The target was a DUF6894 domain-containing protein from Rhizobium radiobacter.

Target sequence: MPRYFFHVRDAEGLSVDTEGAMLSDDERACIEAVQAAREMLAEKILKNEVVDGAEFEVVRGDGVLVAKIPLKSVVRFE

Starting nanobody, numbered sequentially along the chain: QVQLVETGGGLVQAGGSLRLSCAASGSTSSIYSMGWFRQAPGKEREFVATIDLSDDSTYYADSVKGRFTISRDNGKNMVYLQMHSLKPEDTAIYYCAAKRRFRRSSIVIYAYWGQGTQVTVSS

This is the structural model for those sequences.
């Protein structure tokens, strides 16, 4: 199983994930990141906090950037 | 919500020692591990040390291994960074950070950060 790293980028910089997680594939890694982002966003909404443009950067163990997932992108408005 | 507050920073001569403390408060049951990062002027924030709160396993950056010790106070959500043999290149703002678990995802991330405490090592 490949290792995936879930870095968080915001206005203050990059919070580097040094440990990562063993996941089955790129699609599974993105699903896990989206679910975490939704939970973080829900918490900010409940606390009436600003959603500040933070995003996940999902990187595979071989160094490939798999996805960038802005927290805002995990909620639908329409 | 979790708040992290660092204390213990200051000015110290090269070869000296300093102990940083980090207090976690609020909804601390979701914290998986706690650790320290540092950021020198003009550089990116870098990992220093971490401790897993379930089994006290510790991990250190190579640049501090043998000189710094991370530890914690059971039941009080306090984490300490004991620094020995300090060098001018250790000068930085030191940040306490905590990894959280999620209910609907298996990943953990550094979700909580303190304000930082300045450590200055003079030559």
């Amino acid at each position: 199983m490949p290792r995936y790293f879930f870095h968080v980028r915001d206005a203050e910089g990059l919070s580097v994930d040094t440990e990562g997680a063993m996941l089955s594939d790129d699609e599974r890694a993105c699903i896990e990141a989206v679910q975490a982002a939704r939970e973080m966003l829900a918490e900010k909404i409940l606390k009436n906090e600003v959603v500040d443009g933070a995003e996940f950067e999902v990187v595979r163990g071989d160094g490939v950037l798999v996805a960038k997932i802005p927290l805002k992108s995990v909620v639908r408005f329409e | 919500q979790v708040q992290l507050v660092e204390t213990g920073g200051g000015l110290v001569q090269a070869g000296g020692s300093l102990r940083l403390s980090c207090a976690a408060s609020g909804s601390t049951s979701s914290i998986y591990s706690m650790g320290w990062f540092r950021q020198a002027p003009g550089k990116e924030r870098e990992f220093v040390a971490t401790i897993d709160l379930s089994d006290d396993s510790t991990y250190y950056a190579d640049s501090v291994k043998g000189r710094f010790t991370i530890s914690r106070d059971n039941g009080k959500n306090m984490v300490y960074l004991q620094m020995h043999s300090l060098k001018p290149e250790d000068t930085a703002i030191y940040y306490c950070a905590a990894k959280r678990r999620f209910r609907r995802s298996s990943i953990v991330i550094y979700a909580y950060w303190g304000q930082g405490t300045q450590v200055t090592v003079s030559s």

All structures and binding outcomes here were computed predictions, and none was measured experimentally.

The first step changed the binder's Thr50 to Ala in CDR2, and Phe102 to Tyr, Ser105 to Ala and Ser106 to Asn in CDR3. The modelled interface deteriorated. Tyr102 gained a hydrogen bond to target Glu43 but stopped packing on Ala36, while Ala105 lost serine's bonds to target Glu32. The binder's Ile107 and Ile109 also lost hydrophobic contacts, which may have outweighed new framework salt bridges.

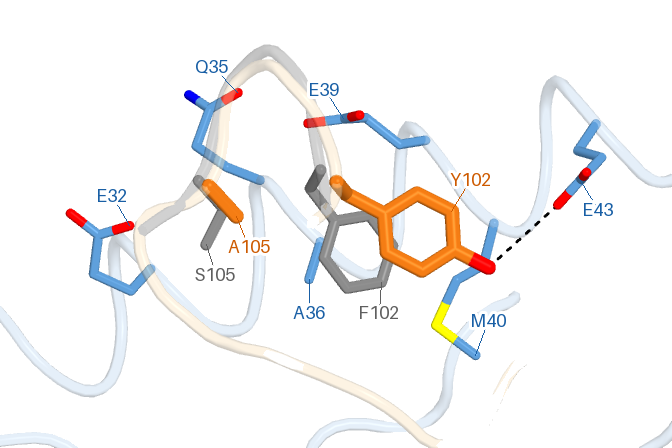
Ser105 to Ala and Phe102 to Tyr near target Glu32, Ala36 and Glu43, with old side chains gray, new ones orange and target residues blue. Only one of the repeated predictions is pictured each time, with dashes for its possible hydrogen bonds; the text goes by what most predictions agree on, which may be fewer bonds.

Changing Tyr59 to Trp in CDR2 left the modelled interface essentially unchanged. The tyrosine had only grazed target Glu19, and the larger ring found no lasting contact. The starting design remained the running best.

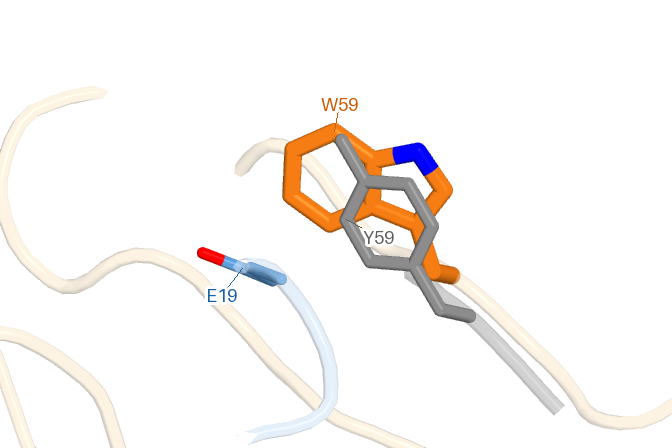
Tyr59 to Trp near target Glu19.

With Ser105 to Thr, Ser106 to Pro and Tyr110 to Trp, all in CDR3, the modelled interface deteriorated. Trp110 bonded to the backbone of target Val16, but proline, which has no hydrogen-bond donor, gave up both of Ser106's bonds to target Glu32. The binder's Ile107 also left target Phe56. No edit's share could be separated.

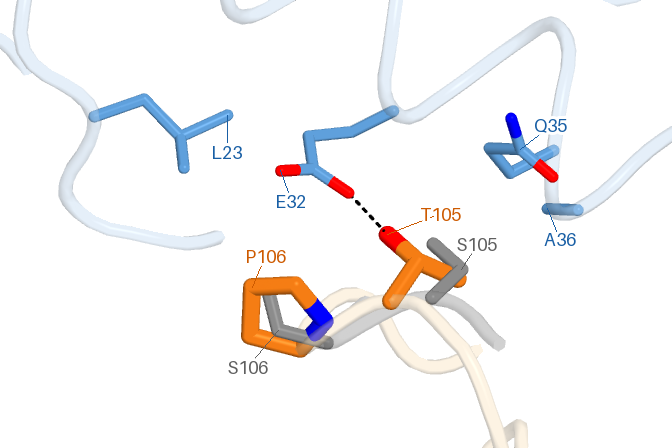
Ser105 to Thr and Ser106 to Pro near target Glu32, Gln35 and Ala36.

The fourth step combined Ser57 to Thr in CDR2 with Lys99 to Gln and Ser105 to Thr in CDR3, and the modelled interface deteriorated. Position 57 made no steady contact either way. Neutral Gln99 forfeited salt bridges to target Asp17 and Glu19, and Thr105 packed on target Glu32 without hydrogen bonding, so several polar contacts disappeared together.

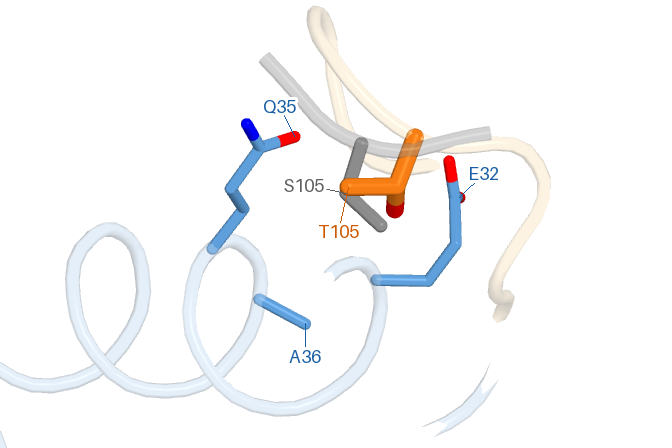
Ser105 to Thr beside target Glu32, Gln35 and Ala36.

Next came Phe102 to Ile, Ser105 to Thr and Tyr110 to Trp. The modelled interface improved greatly, and this design became the running best. Ile102 kept phenylalanine's contacts with the target's helical Ala36, Glu39 and Met40, while Thr105 traded hydrogen bonding for packing. Where tyrosine had only skimmed the target, Trp110 packed on Ser15 and bonded to the Val16 backbone. The binder's framework also gained contacts, including a salt bridge from Glu44 to target Arg9. The gain belonged to the three edits jointly.

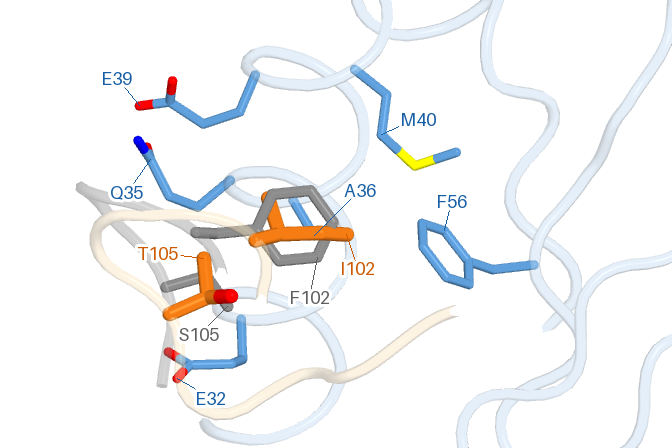
Phe102 to Ile and Ser105 to Thr near target Glu32, Ala36 and Met40.

The edits Ser33 to Gly in CDR1, with Ile102 to Gln and Ile109 to Val in CDR3, made the modelled interface deteriorate. Neither residue at position 33 held the target. Gln102 replaced packing with hydrogen bonds to target Ala36 and Glu39, and the shorter Val109 reached only target Phe56. Both lost target Met40, suggesting that its nonpolar side chain needed covering.

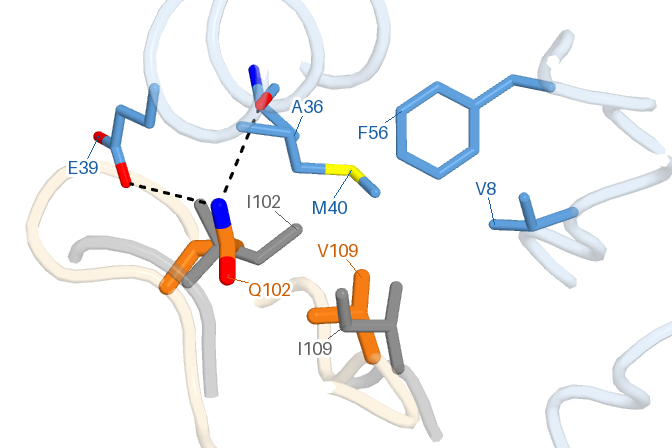
Ile102 to Gln and Ile109 to Val around target Ala36, Met40 and Phe56.

The seventh step introduced Asp52 to Arg in CDR2, and Lys99 to Gln, Arg103 to Glu and Ile107 to Val in CDR3. The modelled interface deteriorated sharply, and the binder adopted a different pose. Charge reversal at 103 removed a salt bridge to target Glu39, while Val107 lost isoleucine's contacts with target Phe6, Glu32, Ala33 and Ala36. Gln99 left target Glu19, and Arg52 found no partner. The shift obscured individual effects.

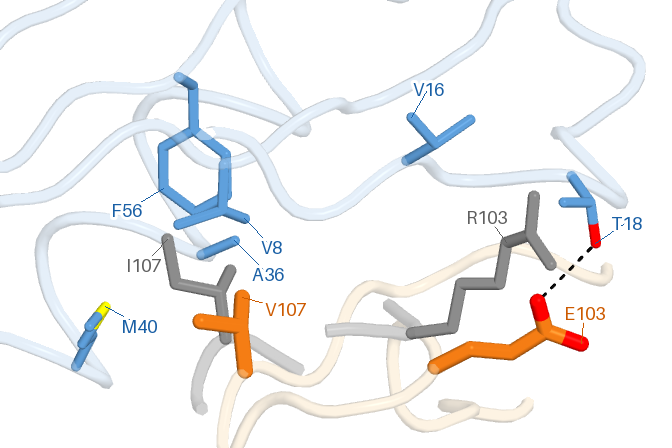
Ile107 to Val and Arg103 to Glu near target Thr18, Met40 and Phe56, with the old binder laid onto the new pose.

When Trp110 was changed to Tyr alone, the modelled interface deteriorated. Packing on target Ser15 and the bond to the Val16 backbone gave way to glancing contact. This isolated a benefit of tryptophan, probably from its broad ring and its NH donor.

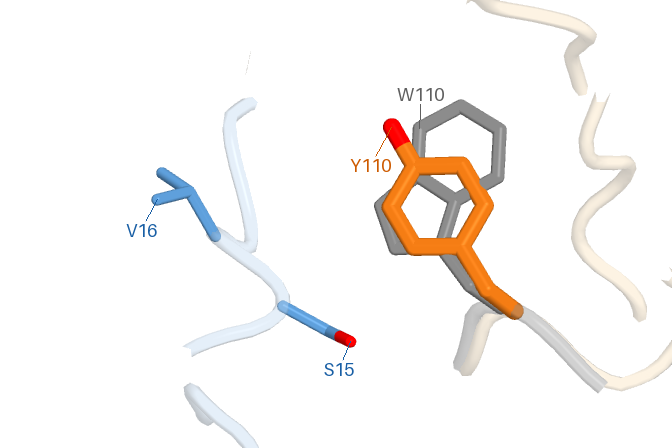
Trp110 to Tyr beside target Ser15 and Val16.

Tyr59 to Asn, Thr105 to Val and Trp110 to Tyr together made the modelled interface deteriorate severely. Tyr59 had rested on target Thr18, Thr105 on the target helix and Trp110 on target Ser15. No reliable pose emerged, so the new contacts could not be interpreted.

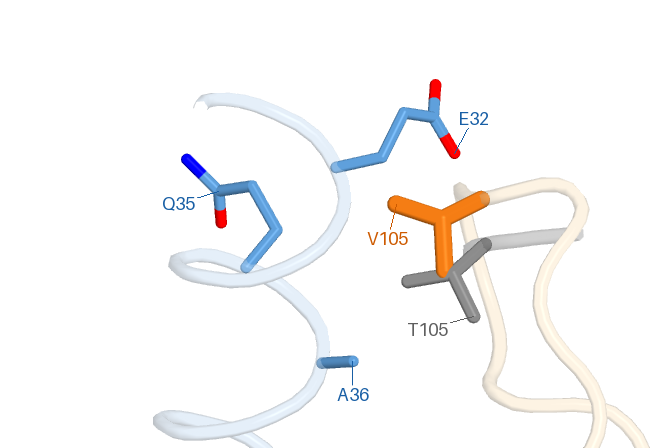
Thr105 to Val with target Glu32, Gln35 and Ala36.

The tenth step changed Ser33 to Glu, and the modelled interface deteriorated. A serine with no steady contact became a carboxylate close to target Glu19. Repulsion was the likely cause, even though the binder's Asp52 no longer lay close to that glutamate.

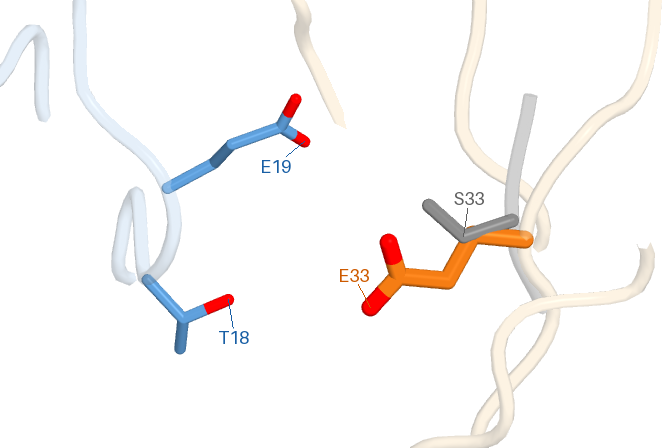
Ser33 to Glu near target Thr18 and Glu19.

Asp52 to Arg was then tested alone. The modelled interface improved, giving a new running best. Aspartate had placed a negative charge beside target Glu19, whereas arginine formed a salt bridge with it. Turning repulsion into attraction apparently outweighed the loss of two framework contacts made by the binder's Arg45.

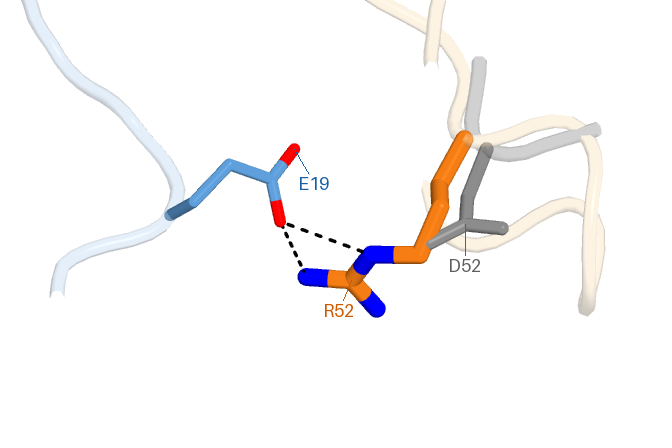
Asp52 to Arg beside target Glu19.

After Arg104 to Tyr in CDR3, the modelled interface held about steady, and the edit was not kept. Packing on target Glu39 replaced a salt bridge to it, suggesting that this charge was dispensable.

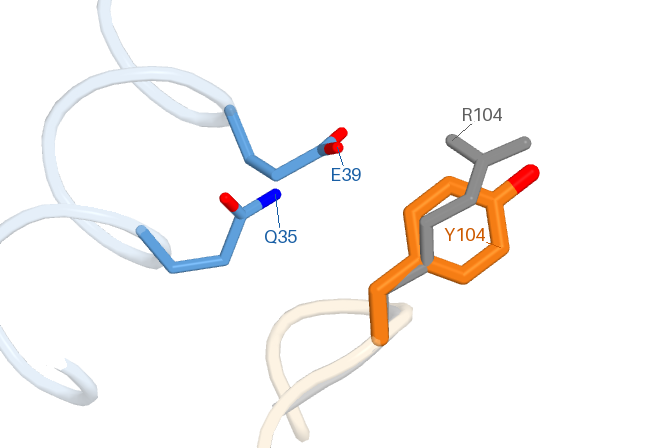
Arg104 to Tyr near target Gln35 and Glu39.

With Ser33 changed to His, the modelled interface deteriorated. Serine had by now formed a hydrogen bond to target Glu19, and histidine kept one. However, the binder's Tyr32 stopped packing on Glu19, and its Lys99 moved its salt bridge to target Asp17. The bulkier ring may have disturbed these neighbours.

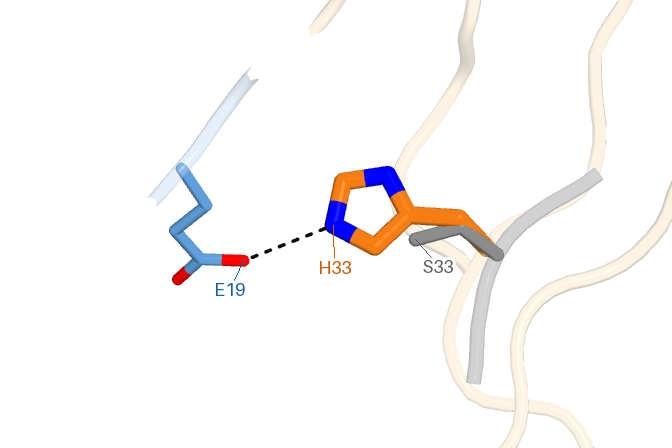
Ser33 to His beside target Glu19.

The fourteenth step brought Tyr32 to His in CDR1, Ser57 to Thr, Lys99 to Gln and Ser106 to Pro. The modelled interface improved, and all four entered the running best. His32 added a hydrogen bond to the packing on target Glu19, and Pro106 exchanged bonds to target Glu32 for packing on it and Ala21. Thr57 stayed clear of the target, while Gln99 lost lysine's bonds to target Thr18 and Glu19. The latter three edits had all appeared in unsuccessful combinations, so their value may have depended on context, with Arg52 now supplying positive charge at Glu19.

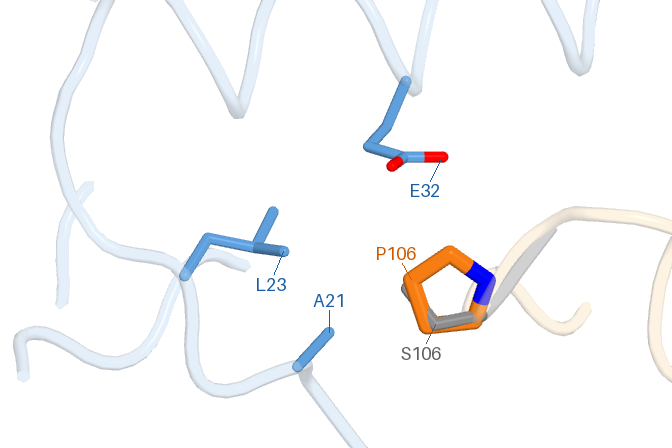
Ser106 to Pro near target Ala21, Leu23 and Glu32.

His32 to Tyr, Gln99 to Arg, Ile102 to Phe and Trp110 to Tyr followed, and the modelled interface deteriorated markedly. Tyr32 and Phe102 retained their predecessors' contacts, and Arg99 added salt bridges to target Asp17 and Glu19. Tyr110 again lost the hold on target Ser15 and Val16. That loss probably contributed, but the contacts did not fully explain so large a decline.

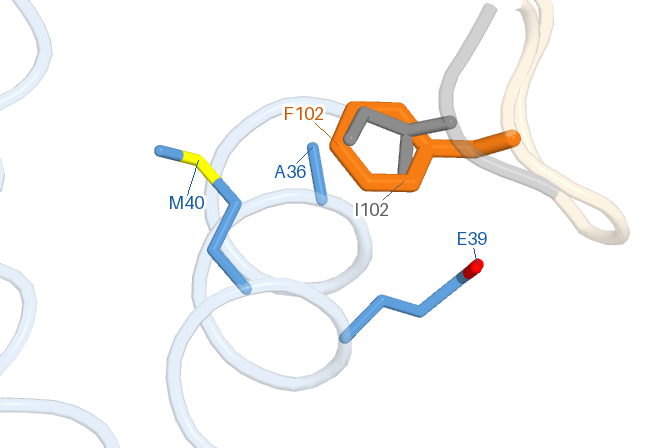
Ile102 to Phe against target Ala36, Glu39 and Met40.

Under the CDR3 edits Arg104 to Leu, Ile107 to Thr and Ile109 to Leu, the modelled interface deteriorated greatly. Leu104 gained a backbone bond to target Glu39, but the smaller, more polar Thr107 kept only target Phe6 from its former packing. Leu109 held target Met40 while losing Phe56. The two isoleucines had probably fitted this hydrophobic patch better.

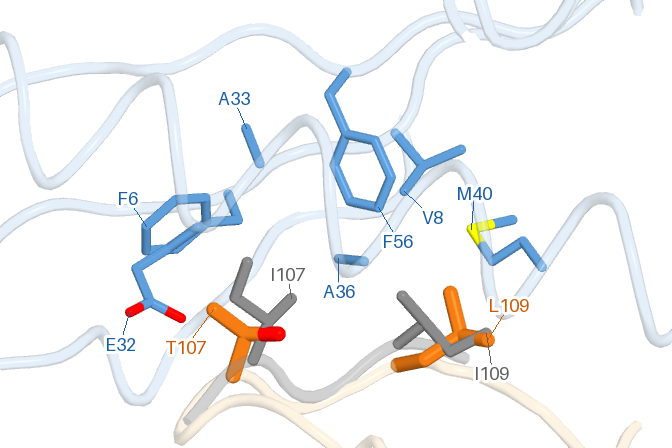
Ile107 to Thr and Ile109 to Leu among target Phe6, Ala36, Met40 and Phe56.

The best design overall came from the fourteenth step. It carried His32, Arg52, Thr57, Gln99, Ile102, Thr105, Pro106 and Trp110, and its confidently modelled interface was greatly improved over the start.

Final sequence: QVQLVETGGGLVQAGGSLRLSCAASGSTSSIHSMGWFRQAPGKEREFVATIRLSDDTTYYADSVKGRFTISRDNGKNMVYLQMHSLKPEDTAIYYCAAQRRIRRTPIVIWAYWGQGTQVTVSS

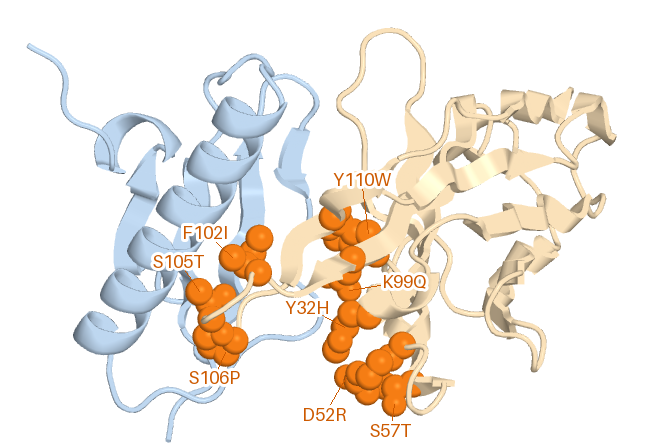
The final complex, with the target pale blue, the binder pale orange and side chains differing from the start as orange spheres.

The predictions favored hydrophobic CDR3 side chains, with Ile102, Ile107 and Ile109 together covering target Phe6, Ala36, Met40 and Phe56, and Thr105 and Pro106 packing along the helix. Single edits gave the clearest support to Trp110, against target Ser15 and Val16, and to Arg52, opposite target Glu19. In the best model, the binder's Arg100 and Arg103 also paired with target Glu43 and Glu39, and its framework Glu44 with target Arg9. The predictions disfavored acidic residues near target Glu19, Glu or His in place of the binder's Ser33, and combinations that made its three isoleucines smaller or more polar. Extra salt bridges did not rescue designs that had lost close packing.